# Substitutions in a nanobody against a polyhydroxyalkanoic acid system protein

The target was a polyhydroxyalkanoic acid system protein from Candidatus Accumulibacter.

Target sequence, possibly a single domain: MPQFAMTLALPEFVRQLQPLLAGWVVTPLADGWQLQQAGRGVEIRCQPLPMLQMGALALARLQVTVAFSGGSAEQHAAFMNDFQRHFRRGGG

Starting nanobody, numbered sequentially along the chain: QVQLQESGGGLVQAGGSLRLSCAASGSSFSSYNYGWYRQAPGKQRELVAHSFSSGRTVYADSVKGRFTISRDNAKNTVYLQMNSLKPEDTAVYYCNAYRITVDGSLDDYWGQGTQVTVSS

Computed backbone of the complex, before any changes:
């Protein structure tokens, strides 16, 4: 079950996630989304974490988890690649 | 829509205890994730504790073992029990509620805050 600690505020994560949901049947969870297609599902959860202190900066953090039900390993990897690419920004 | 009202703040000596309350009104209490945040003068607001609808909790390292977040579903209220208070706990404490709505967007609400002052 992939987990990510993201340096991103909750409202911004939710806003940026919306395009990734296209093409799925989406059922809301209290802290996430259940995505469904024929024979497979993806559950995404997003929970605030204590801030990351970096010198004078305090950065908002989120724990994001992605859980798969059904689907092939190739489908899981493709989703994770698309997810990570969608949220990767800037140099690096 | 949710309205959040904090109470229970005040002046307390170091080593003392306070219990903050956050009364939620306007929609289903159990469908939200609740948290307590605090902001001291000149500092950014920081997460103190969060209670997720799943039952999971998280705490800032600076308060672990001293603070406990809890819920009373019958009273639509979230609590923050603060024990062994230190002067560095002095801040305005805010209640937060959030959930993901049927259209996949964020409902995110904040209370007005309650002042906690811990004297040495």
């Amino acid at each position: 079950m992939p987990q990510f600690a993201m340096t991103l505020a909750l409202p911004e994560f939710v806003r940026q996630l919306q395009p990734l949901l296209a093409g799925w049947v989406v059922t809301p969870l209290a802290d996430g989304w259940q995505l469904q297609q024929a024979g497979r599902g993806v559950e995404i959860r997003c929970q605030p974490l204590p801030m990351l202190q970096m010198g004078a900066l305090a950065l908002a953090r989120l724990q994001v988890t992605v859980a798969f039900s059904g689907g092939s390993a190739e489908q899981h990897a493709a989703f994770m690649n698309d997810f990570q690419r969608h949220f990767r920004r800037g140099g690096g | 829509q949710v309205q959040l009202q904090e109470s229970g703040g005040g002046l307390v000596q170091a080593g003392g205890s306070l219990r903050l309350s956050c009364a939620a009104s306007g929609s289903s209490f159990s469908s939200y994730n609740y948290g307590w945040y605090r902001q001291a003068p000149g500092k950014q607001r920081e997460l103190v504790a969060h209670s997720f609808s799943s039952g999971r909790t998280v705490y800032a390292d600076s308060v672990k073992g001293r603070f406990t977040i809890s819920r009373d579903n019958a009273k639509n209220t979230v609590y923050l029990q603060m024990n062994s208070l230190k002067p560095e706990d002095t801040a305005v404490y805010y209640c937060n509620a959030y959930r993901i709505t049927v259209d996949g967007s964020l409902d995110d609400y904040w209370g007005q805050g309650t002042q906690v002052t811990v004297s040495s």

Every structure and effect on binding described here came from a computational prediction, and none was measured.

The first design combined p.Asn33Leu and p.Arg99Asp in the binder. Asn33 had hydrogen-bonded to the backbone of target Ala30, which Arg99 grazed. Predicted binding deteriorated sharply from the start, leaving no reliable pose. Leucine's side chain cannot make that bond, though the charge reversal may also have mattered.

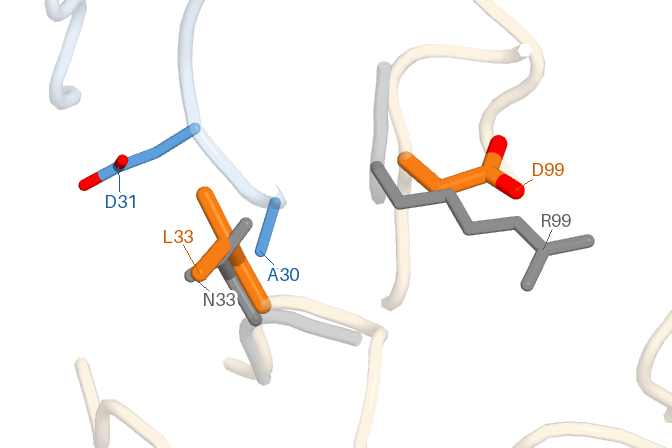
Binder p.Asn33Leu and p.Arg99Asp overlaid on the earlier pose, with old side chains gray, new ones orange, and target Ala30 and Asp31 blue. Each close-up shows one of several predicted models, with close polar atoms joined by dashes; some don't hold up in repeat predictions, and the text doesn't count them.

Next came p.Ile100Leu and p.Asp103Asn in CDR3, the binder's third binding loop. Ile100 had shared a backbone hydrogen bond with target Ala30 and rested against Asp31, Gly32 and Trp33, while Asp103 skimmed target Gln18. Predicted binding turned steeply downward. No dependable pose emerged to explain why.

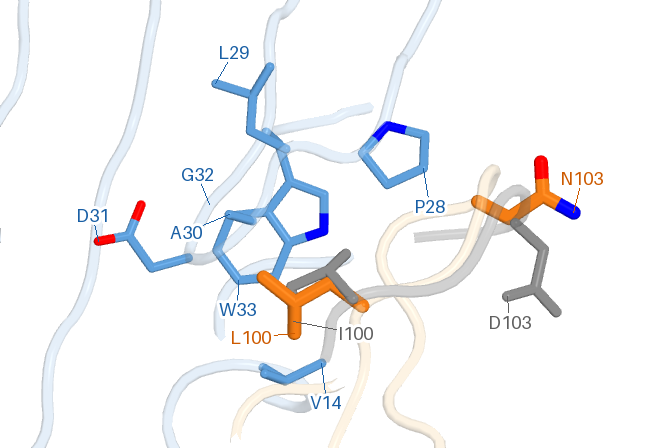
Binder p.Ile100Leu and p.Asp103Asn near target Ala30 through Trp33.

Another design paired p.Ser54Ala with p.Ile100Phe. Ser54 had brushed target Gln47, and Ile100 lay along target Ala30 through Trp33. This variant was expected to bind more strongly and became the running best. Ala54 made no steady contact, while Phe100 lost the backbone bond but additionally reached target Leu10 and Cys46. The ring's wider hydrophobic contact probably helped in this setting.

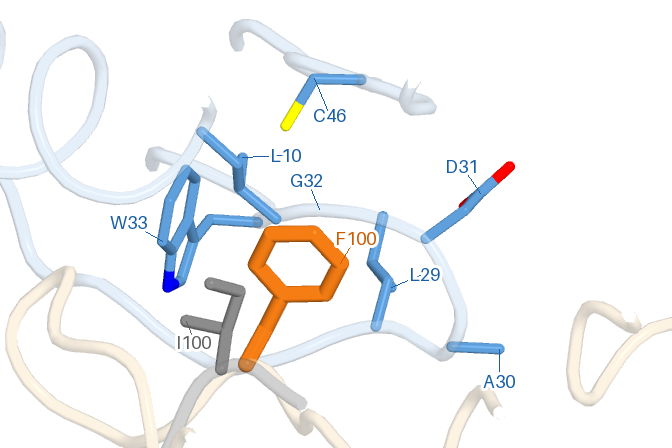
Binder p.Ile100Phe among target Leu10, Trp33 and Cys46.

On that background, p.Phe100Tyr and p.Asp103Val altered the new ring and an aspartate lightly touching target Gln18, Leu21 and Val26. Modelled binding got much worse, with no trustworthy pose. Tyrosine's hydroxyl may have suited the greasy patch poorly, but its effect was not isolated.

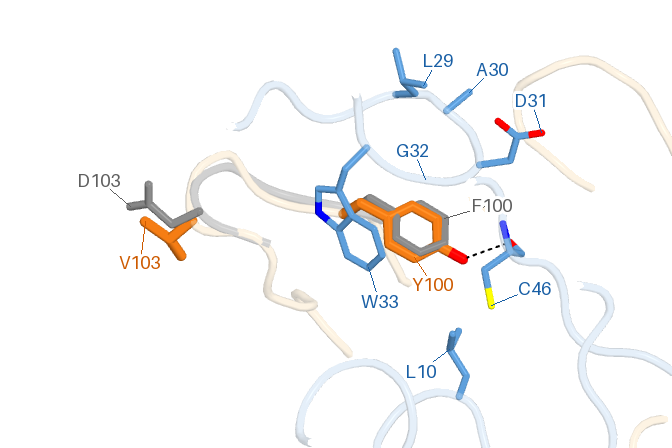
Binder p.Phe100Tyr and p.Asp103Val with target Leu10, Trp33 and Cys46.

The next design carried p.Phe52Tyr, p.Arg56Ser and p.Phe100Ile. In CDR2, Phe52 had packed against target Gln47 and Pro48, and Arg56 had hydrogen-bonded to Gln47; Phe100 reached target Leu10 and Cys46. Predicted affinity slipped. Tyr52 bonded to the backbone of target Pro48, but Ser56 scarcely reached Gln47 and Ile100 lost Leu10 and Cys46. Those losses plausibly outweighed the gain.

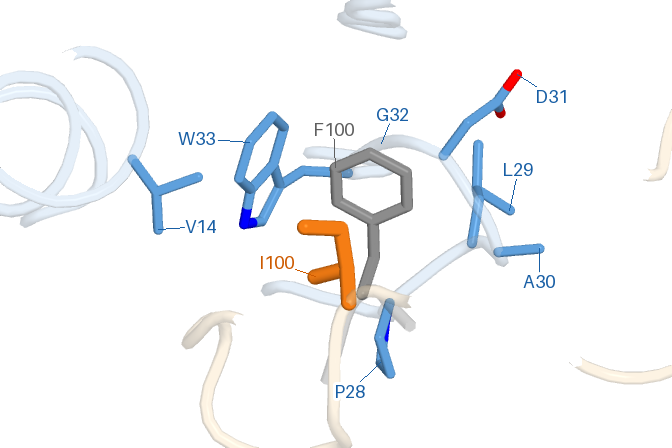
Binder p.Phe100Ile beside target Ala30 through Trp33.

Then p.Phe100Ile was made alone, removing the ring that spanned target Leu10, Cys46 and Ala30 through Trp33. Computed binding deteriorated. Ile100 regained its backbone bond to target Ala30 and touched Pro28, but missed Leu10 and Cys46. This suggested that phenylalanine had contributed to the earlier gain.

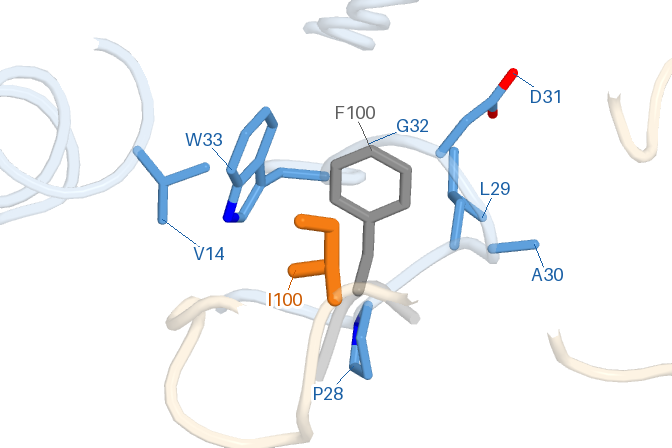
Binder p.Phe100Ile with target Pro28, Ala30 and Trp33.

The substitutions p.Asn33Ser, p.Tyr98Phe and p.Val102Ile came together. Asn33 had bonded to target Ala30, Tyr98 lay against target Leu10 and Pro48, and Val102 met target Pro28. The predicted direction for binding was sharply downward, and the binder could not be placed confidently. Serine may have been too short to replace asparagine, though any of the three could have contributed.

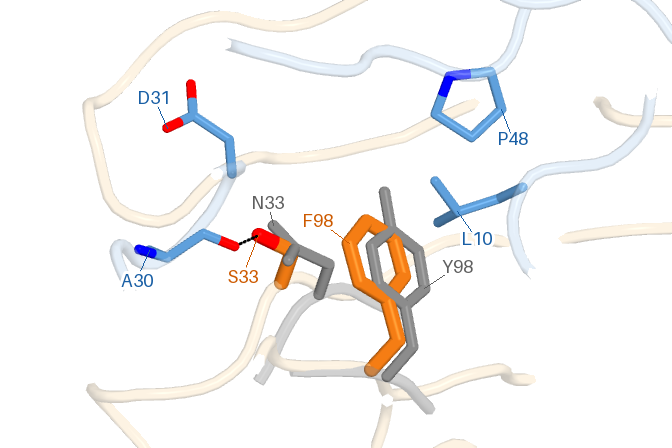
Binder p.Tyr98Phe and p.Asn33Ser with target Leu10, Ala30 and Pro48.

Pairing p.Asn33Arg with p.Phe100Ile changed a hydrogen-bond partner of target Ala30 and the ring beside it. Weaker binding than the running best was expected. Arg33 merely leaned on target Ala30, and Ile100 touched target Pro28, Gly32 and Trp33. Losing the ring could have sufficed, so arginine's share was unclear.

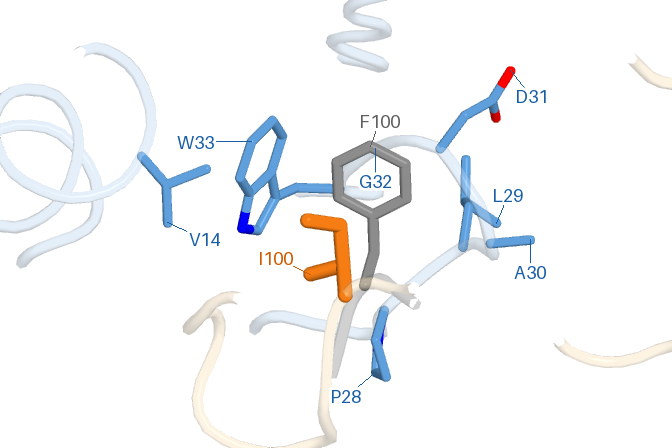
Binder p.Phe100Ile near target Pro28, Gly32 and Trp33.

Within CDR3, p.Phe100Met, p.Thr101Ile and p.Gly104Val followed. Phe100 had packed against target Trp33 and its neighbours, while the backbones of Thr101 and Gly104 bonded to target Trp33 and Gln18, respectively. Predicted binding got far worse, without a credible pose. Glycine permits backbone angles that valine resists, so loop strain was one possible cause.

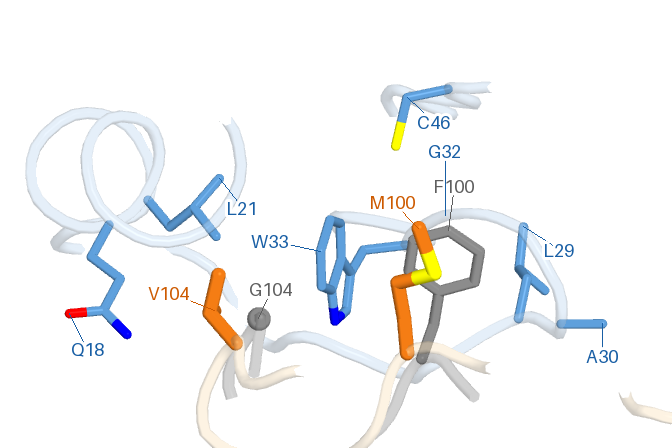
Binder p.Phe100Met and p.Gly104Val with target Gln18, Trp33 and Cys46.

The single substitution p.Phe52Ile replaced the ring lying against target Gln47 and Pro48. Predicted affinity climbed, and Ile52 joined the running best. It contacted target Ala30, Asp31 and Gln47, while binder Val58 also reached Gln47. A smaller side chain may have fitted this partly polar spot more comfortably.

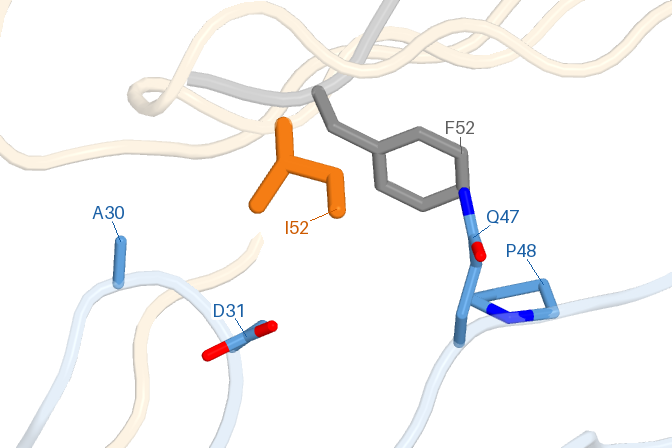
Binder p.Phe52Ile among target Ala30, Asp31, Gln47 and Pro48.

Next were p.Arg56Tyr and p.Thr101Ile. Arg56 by then only grazed target Gln47, and Thr101's backbone bonded to target Trp33. Modelled binding deteriorated. Ile101 kept that bond, and Tyr56 packed against target Gln47 while binder Val58 lost touch with it. These modest shifts did not clearly explain the decline.

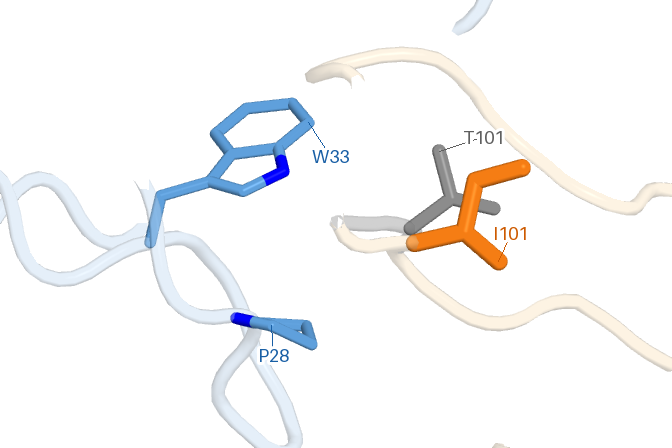
Binder p.Thr101Ile beside target Pro28 and Trp33.

Another design combined p.Ile52Val, p.Tyr98Gly and p.Val102Phe. Ile52 had touched target Ala30, Asp31 and Gln47, Tyr98 covered target Leu10 and Pro48, and Val102 met target Pro28. The binding prediction pointed far downward, with no reliable pose. Removing the ring at 98 probably left a gap, and Phe102 may have added crowding.

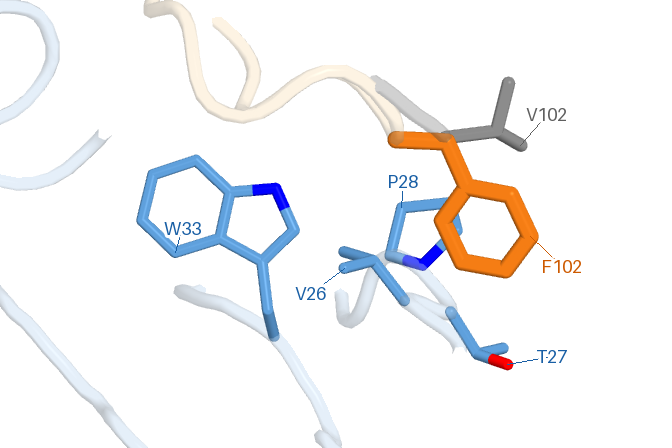
Binder p.Val102Phe overlaid on the earlier pose, near target Pro28 and Trp33.

With p.Tyr98Ile and p.Phe100Tyr, two rings touching target Leu10 changed at once. This variant was expected to bind much more weakly than the running best, and its placement was uncertain. Lost aromatic packing at 98 or a buried hydroxyl at 100 could have been responsible.

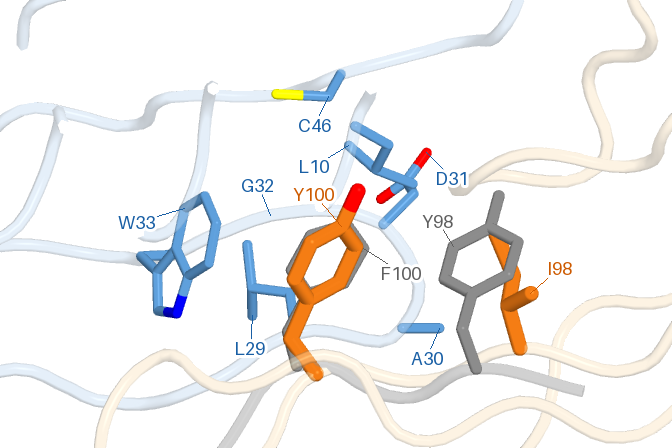
Binder p.Phe100Tyr and p.Tyr98Ile with target Leu10, Trp33 and Cys46.

Then came p.Ile52Asn, p.Tyr98Phe and p.Phe100Ile. Ile52 had contacted target Ala30, Asp31 and Gln47, while both rings touched target Leu10. Predicted binding got better, and all three entered the running best. Asn52 packed against target Gln47, which gained hydrogen bonds from binder His50 and the backbone of binder Arg56. Phe98 retained target Leu10 and Pro48, and Ile100 recovered its backbone bond to target Ala30, although binder Gln44 lost target Ala58. Since p.Phe100Ile alone had hurt, one or both companions presumably compensated, perhaps through the bonding around target Gln47.

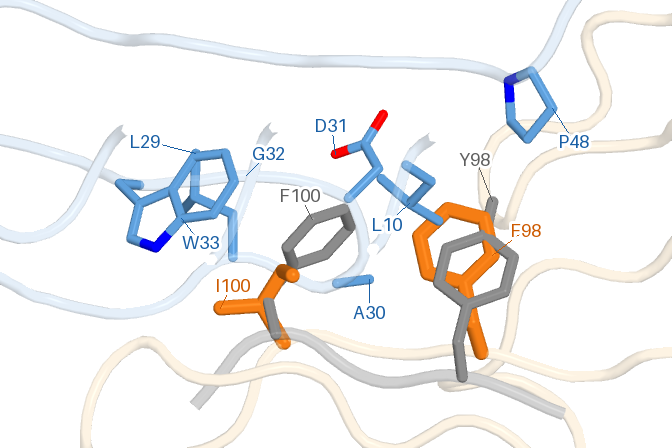
Binder p.Phe100Ile and p.Tyr98Phe with target Leu10, Ala30, Trp33 and Pro48.

From there, p.Asn52Arg, p.Phe98Tyr and p.Gly104Ile were combined. Asn52 had touched target Gln47, Phe98 covered target Leu10 and Pro48, and Gly104's backbone bonded to target Gln18 and Trp33. Computed affinity fell steeply. Arg52 formed a salt bridge with target Asp31 and Tyr98 kept the ring contacts, but Ile104 traded the Trp33 bond for packing against target Val26 and Trp33. Binder Arg56 also lost a bond to target Gln47. Added bulk at 52 or 104 may have unsettled the loops.

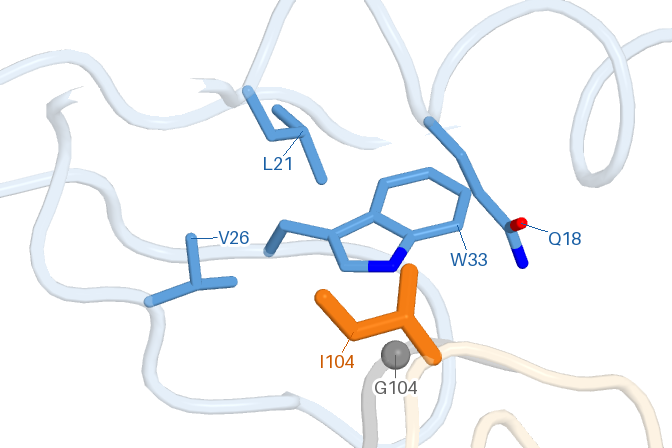
Binder p.Gly104Ile among target Gln18, Leu21, Val26 and Trp33.

On its own, p.Arg99Phe replaced an arginine that only brushed target Ala30. Predicted binding deteriorated greatly. Phe99 settled against that alanine, but binder Ile100 lost target Gly32 and binder Gly104 lost its bond to target Trp33. Arginine may have supported the loop's shape, which would also fit the earlier design containing Asp99.

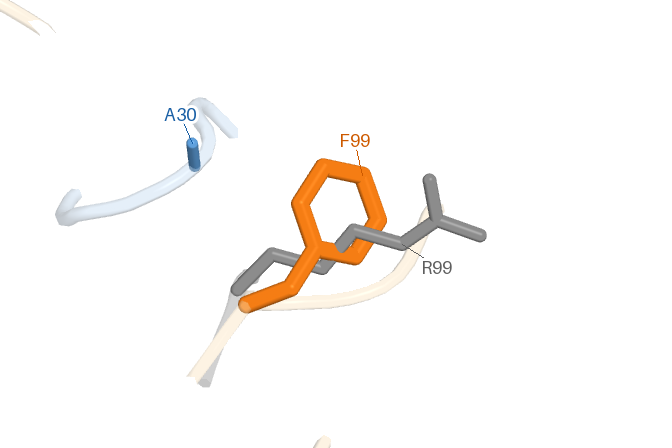
Binder p.Arg99Phe beside target Ala30.

The substitution p.Ser53Arg changed a CDR2 residue that hardly reached target Ala30. Predicted binding moved in neither direction appreciably, and the running best stood. Arg53 rested against that alanine, a contact that apparently added little.

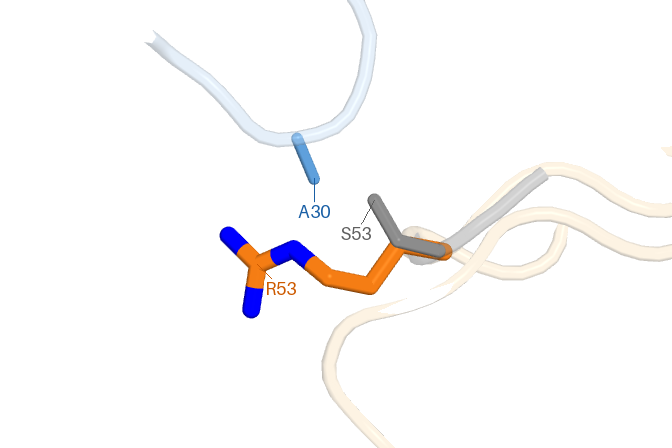
Binder p.Ser53Arg beside target Ala30.

The overall best design carried p.Phe52Asn, p.Ser54Ala and p.Tyr98Phe, with position 100 back at isoleucine. It had a confidently modelled interface and was predicted to bind far better than the start.

Its sequence: QVQLQESGGGLVQAGGSLRLSCAASGSSFSSYNYGWYRQAPGKQRELVAHSNSAGRTVYADSVKGRFTISRDNAKNTVYLQMNSLKPEDTAVYYCNAFRITVDGSLDDYWGQGTQVTVSS

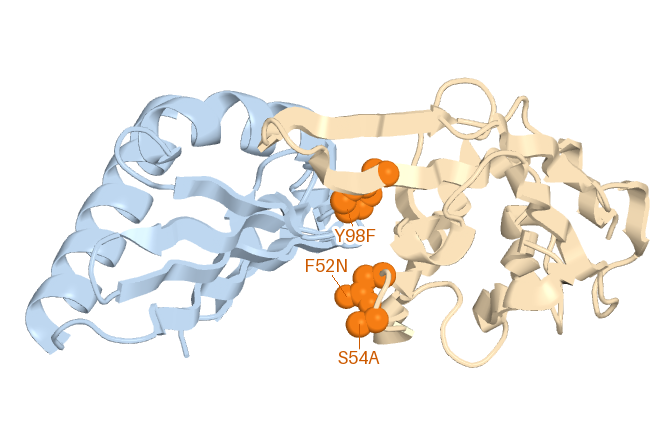
The final complex, with the target pale blue, the binder pale orange and side chains differing from the start as orange spheres.

Against this target, the predictions favored hydrophobic CDR3 contacts: an aromatic ring at 98 against target Leu10 and Pro48, Val102 on target Pro28, and Leu106 on target Leu10, Pro11 and Val14. Position 100 depended on context, with phenylalanine preferred in a direct comparison but isoleucine present in the best combination. Around target Gln47, they favored a modestly sized isoleucine or asparagine at binder position 52, with hydrogen bonds from binder His50 and Arg56. Binder Leu47, Val58 and Ala60 supplied nonpolar packing around target Pro50.

The predictions also favored keeping binder Arg99 despite its slight contact and, less certainly, Asn33 and Gly104 for their hydrogen bonds. Binder changes to avoid included phenylalanine at 99 and, judging only from combined substitutions, tyrosine at 100, a nonaromatic residue at 98 and branched side chains at 104.